# Nanobody mutations against a Spirosoma LytTr DNA-binding domain-containing protein

Target sequence: MITQAEEGAQLLIPAYRHIQDTQLITRLEGRGNYTAVFLKDKTYPLIVSRTLKFFEDQLTDFIRINKSTMINPRYINKVIKVDAKTVSLLLSDGVLKLTSRRRVADTLARLAN

Starting nanobody (VHH, 122 residues): QVQLQESGGGLVQAGGSLRLSCAASGNIPSNYIMGWYRQAPGKEREFVAGIVRDGFTFYADSVKGRFTISRDNAKNTVYLQMNSLKPEDTAVYYCAVSSIGDPGETELVAYWGQGTQVTVSS

The site on this Spirosoma LytTr protein spanned strand residues, including R31, Y34, A36, L46 and I47, and a loop containing K42, T43, Y44 and P45. The starting binder met it with CDR2, CDR3 and a few framework residues. Numbering runs sequentially along each chain and follows no antibody scheme.

All structures here were predicted, and every binding outcome was computed from them rather than measured. Each mutant was compared with its parent, the best design at that point.

## 1. F56E

Binder F56, in CDR2, lay against target R31, Y34, T35 and A36. Once F56E was introduced, the predicted interaction weakened sharply, and the parent was kept.

The mutant could not be placed reliably on the target. Glutamate might seem a natural partner for target R31, but it probably could not replace the broad nonpolar surface that the ring laid across this strand.

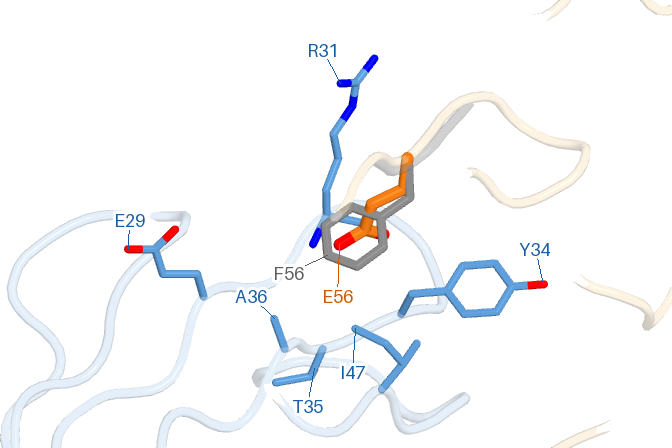
F56E laid onto the parent's pose, with the old side chain in gray, the new one in orange and target residues, including R31, Y34 and A36, in blue. These views use one predicted model apiece and draw its polar contacts as dashes; some don't hold up in repeat predictions, and the text doesn't count them.

## 2. E107G

Binder E107, in CDR3, had no consistent contact with the target. The E107G variant kept roughly the predicted binding strength of the parent and was not carried forward.

Glycine made no lasting contact either, which suggests that the acidic side chain had contributed little to the interface.

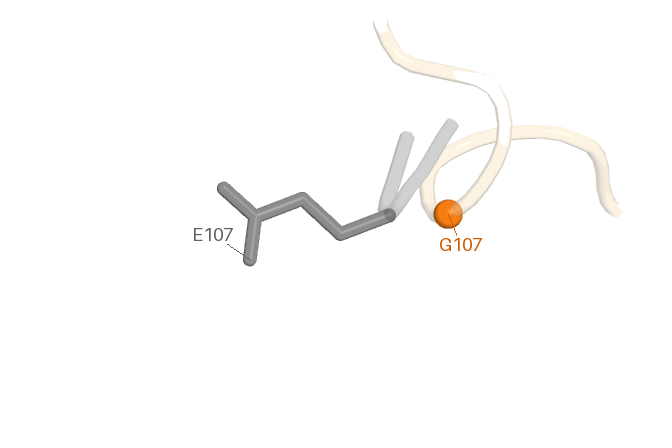
E107G, with no target residue near enough to be drawn.

## 3. F58L

Binder F58, in CDR2, rested on target I47. Predicted binding with F58L worsened greatly, so phenylalanine stayed.

No dependable pose emerged. Leucine is also hydrophobic, so the loss suggests that this position needed the size or flat shape of the ring as well as its nonpolar character.

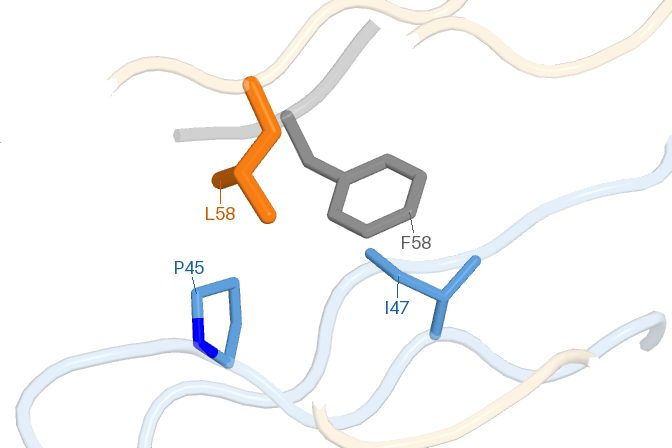
F58L beside target P45 and I47.

## 4. A110P

Binder A110, toward the end of CDR3, did not regularly touch the target. With A110P, the modelled complex seemed about as tightly bound as before, and the parent was retained.

Proline also stayed out of the interface. Its restriction of the backbone was apparently tolerated here without offering any advantage.

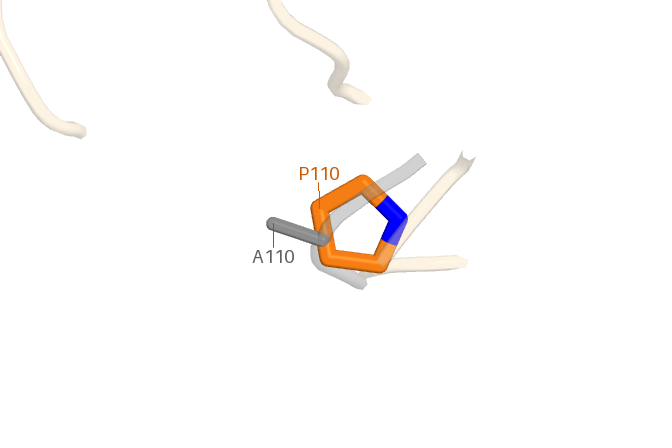
A110P, with no target residue within drawing distance.

## 5. V52F

Binder V52, in CDR2, sat against the ring of target Y34. The V52F mutant showed diminished predicted binding and was set aside.

Its pose was too uncertain to read contacts from. Binder D54, F56 and I100 already surrounded the same tyrosine, so there may have been too little room for a much larger side chain.

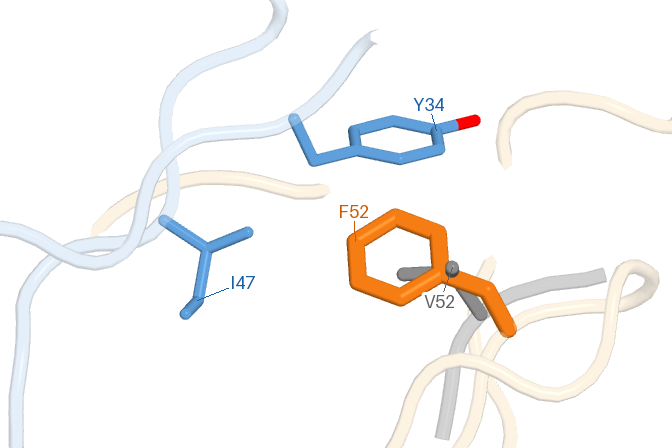
V52F beside target Y34 and I47.

## 6. P103Y

Binder P103, in CDR3, leaned on target Y44. P103Y was predicted to weaken binding to the target substantially, and proline was kept.

The model gave no trustworthy placement for this mutant. Proline both fits well against aromatic rings and constrains the backbone, and tyrosine may have disturbed either the fit or the shape of the loop.

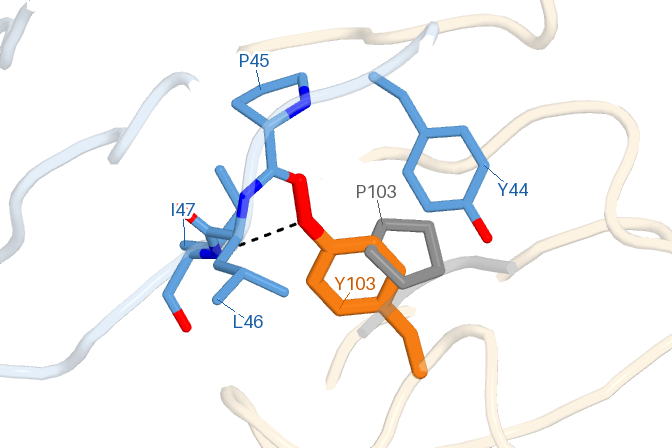
P103Y with target Y44, P45, L46 and I47.

## 7. G101M

Binder G101, in CDR3, formed a backbone-to-backbone hydrogen bond with target I47. Once G101M was introduced, the computed interaction weakened, and the parent stood.

The hydrogen bond survived, but the pose shifted. Binder I33 came against target I47, and binder S99 gained backbone hydrogen bonding with target S49. Meanwhile, binder F56 left target A36, and binder D61 lost its packing and backbone bond with target T43. Making room for methionine probably moved the binder, at a cost the new contacts did not repay.

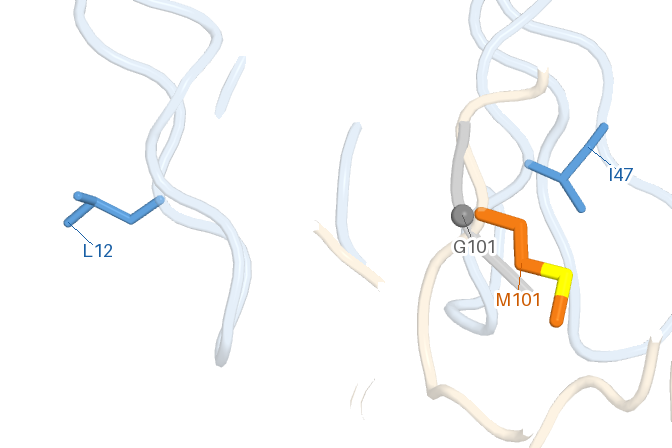
G101M near target L12 and I47.

## 8. S99R

Binder S99, in CDR3, had no stable target contact in the parent. The S99R variant gained predicted binding strength and became the new parent.

Arginine found no stable partner on the target either, so the contacts do not explain the gain. An indirect effect on CDR3 shape or overall charge is possible.

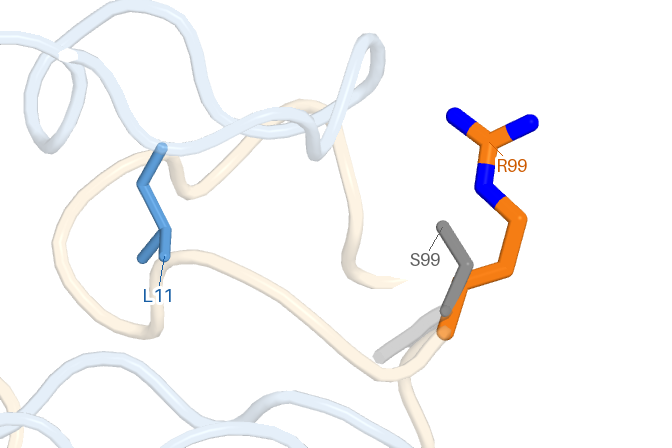
S99R with target L11.

## 9. G104D

Binder G104, in CDR3, only grazed target Y44. Predicted binding with G104D worsened greatly, and the S99R parent was kept.

The aspartate formed a salt bridge with target K42 and both packed against and hydrogen-bonded to target Y44. Elsewhere, binder D54 gained bonds to target R31 and Y34, and binder F56 reached target P45. However, binder D102 lost its hydrogen bond to target Y44, and binder D61 its backbone bond to target T43.

The new carboxylate may have competed with binder D102 or strained the loop, though the contacts do not clearly account for so large a loss.

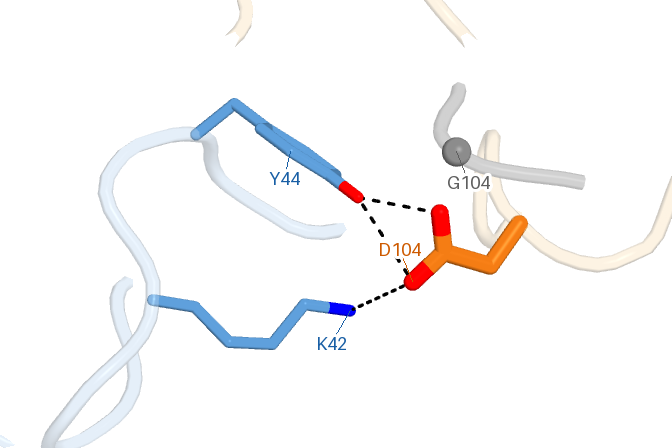
G104D beside target K42 and Y44.

## 10. Y59S

Binder Y59, in CDR2, lightly brushed target T43, Y44 and P45. In the Y59S mutant, predicted binding was diminished, so tyrosine stayed.

Serine kept the same marginal contacts, which leaves the loss unexplained. The ring may have helped support the binder's own structure beside the interface.

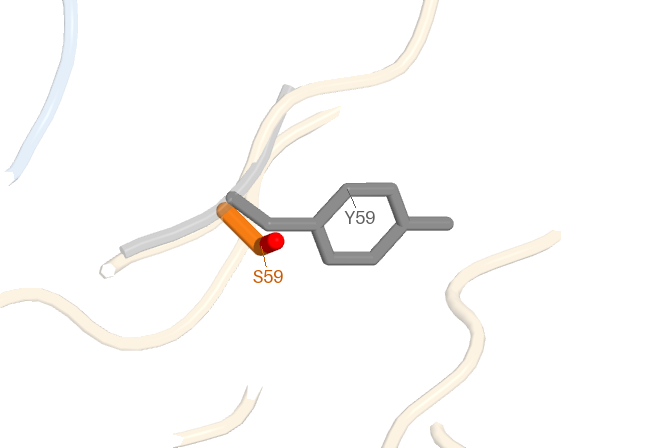
Y59S, with no target residue close enough to appear.

## 11. F56D

In the S99R parent, binder F56 covered target G30, R31, Y34, T35 and A36. F56D was predicted to weaken binding severely and was discarded.

As with glutamate, no reliable pose was found. Acidic side chains of both lengths had now fared badly, which points to the loss of ring packing, the cost of burying a charge, or both.

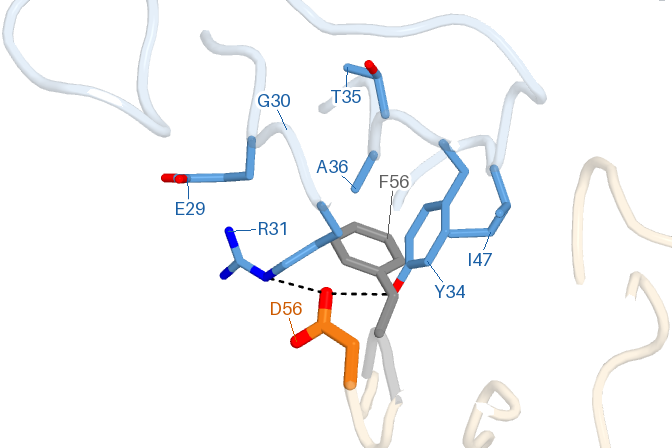
F56D with target residues including E29, R31, Y34 and A36.

## 12. P103R

Binder P103 still lay against target Y44 in the parent. With P103R, the modelled complex seemed far more loosely bound, and the parent was unchanged.

The binder took a different pose, in which arginine only skimmed target P14, A15 and R17. Together with P103Y, this suggests that the compact, rigid proline suited the position better than a large side chain, whether aromatic or charged.

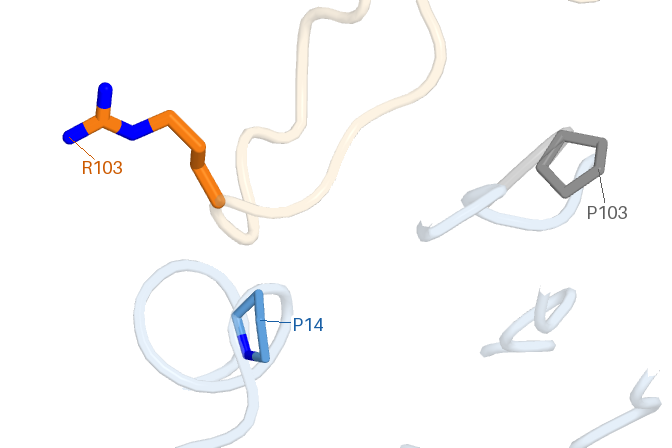
P103R near target P14, with the parent laid onto the new pose.

## 13. D102M

Binder D102, in CDR3, hydrogen-bonded to target Y44 and lay against target L46. Once D102M was introduced, the predicted interaction weakened markedly, so aspartate was retained.

The mutant's placement was uncertain. Methionine could in principle pack against leucine, but it is a poor hydrogen-bond acceptor and has no charge to complement target K42. A short, polar side chain probably suited this spot better.

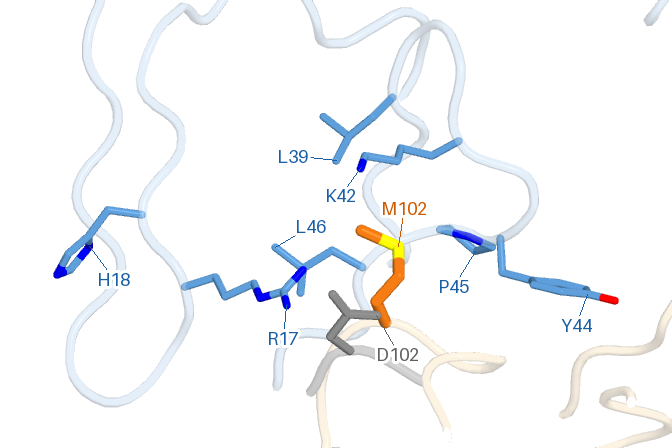
D102M among target residues including K42, Y44 and L46.

## 14. F58L

In the parent carrying S99R, binder F58 contacted target P45 and I47. The F58L variant lost a great deal of predicted binding strength against this parent and was dropped.

This time a pose was available. Leucine still touched both target residues, but binder D61 lost its packing and backbone bond with target T43. Binder K64 also moved away from the like-charged target R27, which evidently did not compensate. The ring may have helped seat the neighbouring framework against the target loop.

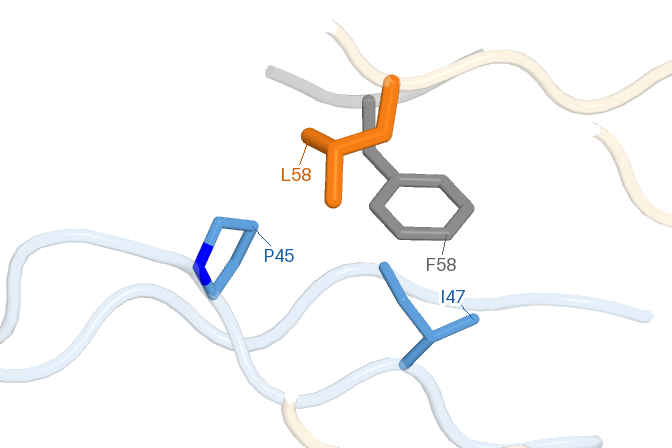
F58L next to target P45 and I47.

## 15. I100F

Binder I100, in CDR3, nestled against target Y34 and I47. Predicted binding with I100F improved, and this mutant, which also carried S99R, became the parent.

Phenylalanine kept both contacts and reached target Y16. Binder D54 gained a salt bridge with target R31 and a hydrogen bond to target Y34, while binder F56 met target P45. Binder D61 lost its backbone-to-backbone bond with target T43, binder D102 lost its hydrogen bond to target Y44, and binder K64 drew away from target R27.

The same secondary changes had accompanied G104D, which fared badly. The likelier source of the gain was therefore the larger ring filling space among target Y16, Y34 and I47.

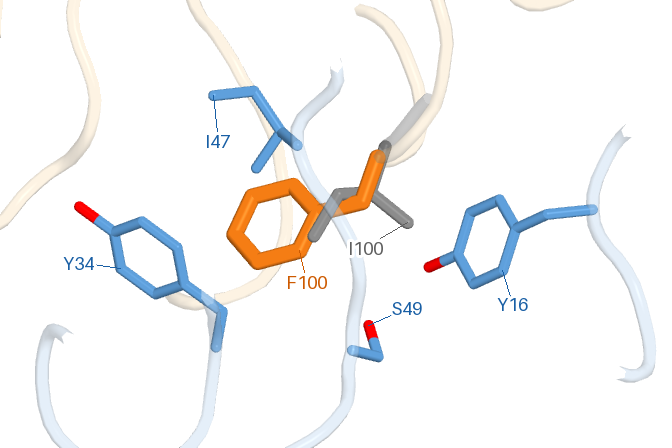
I100F with target Y16, Y34, I47 and S49.

## 16. G104A

Binder G104 remained in glancing contact with target Y44. With G104A, the modelled complex seemed about as tightly bound as the parent, and the mutation was not adopted.

Alanine touched target Y44 just as lightly. Binder D102 lost its salt bridge with target K42 at no evident cost, suggesting that this bridge was not essential. The earlier G104D loss thus probably owed more to aspartate's charge or size than to a strict need for glycine.

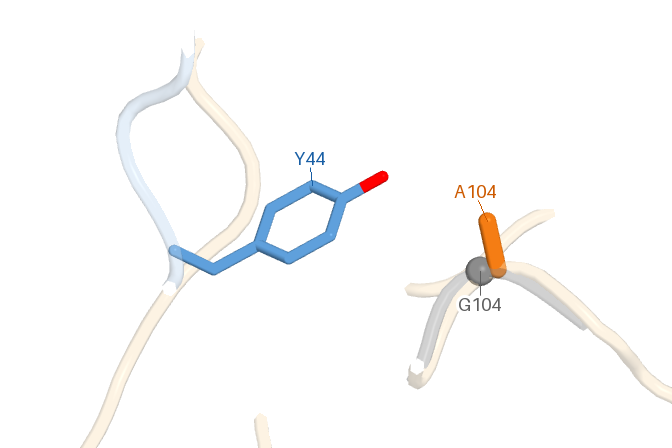
G104A beside target Y44.

## 17. I33P

Binder I33, in CDR1, pressed against target I47 in the parent. The I33P mutant showed reduced predicted binding, so isoleucine was kept.

Proline scarcely reached target I47. Binder N31 gained a hydrogen bond to target N33 and packing against target Y34, and binder F100 met target S49. These additions apparently did not offset the lost hydrophobic contact or proline's effect on the backbone.

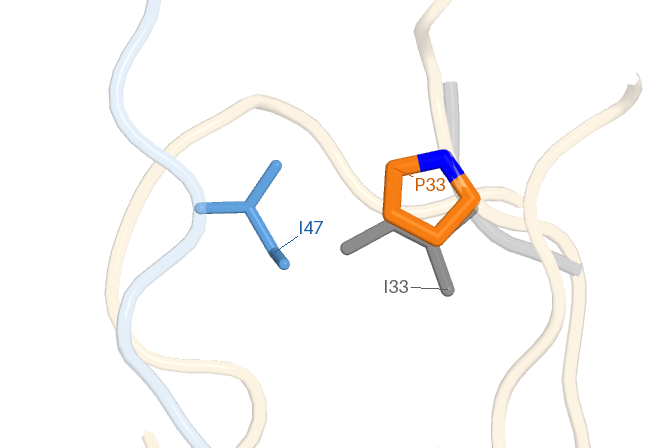
I33P beside target I47.

## The final design and what the target favors

The best design carried S99R and I100F. Its predicted binding was far better than that of the starting nanobody, and its interface was modelled with moderate confidence.

Final sequence: QVQLQESGGGLVQAGGSLRLSCAASGNIPSNYIMGWYRQAPGKEREFVAGIVRDGFTFYADSVKGRFTISRDNAKNTVYLQMNSLKPEDTAVYYCAVSRFGDPGETELVAYWGQGTQVTVSS

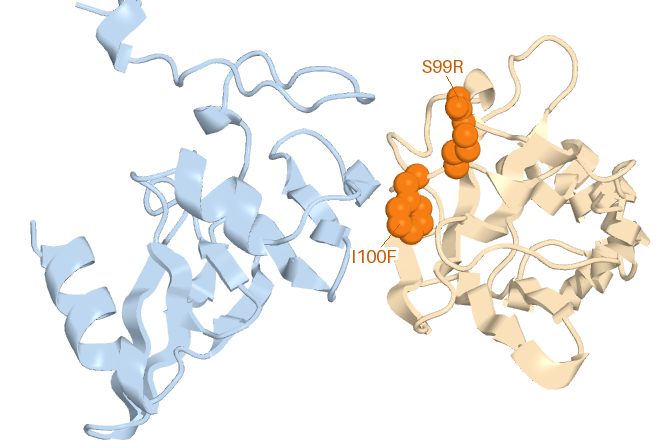
The whole final complex, with the target in pale blue, the binder in pale orange and the changed side chains, binder R99 and F100, as orange spheres.

The predictions favored aromatic cover over the target's nonpolar surface: binder F56 across target R31, A36, P45 and I47, binder F58 on target Y44, P45 and I47, and binder F100 among target Y16, Y34 and I47. Smaller hydrophobic residues completed the patch, with binder V52 on target Y34 and binder I33 on target I47.

In CDR3, they favored G101 for backbone pairing with target I47, the short acidic D102 beside target K42 and L46, and P103 against target Y44. Binder R99 and Y59 were each preferred to serine, for reasons the contacts left unclear. Binder F47, D54 and D61 also contacted the target but were never mutated.

The predictions argued against acids at binder positions 56 and 104, leucine at 58, methionine at 102, proline at 33, and bulky replacements at 52, 101 and 103. G104A, E107G and A110P made little difference. Extra contacts alone were a poor guide, as several mutants gained them while their predicted binding fell.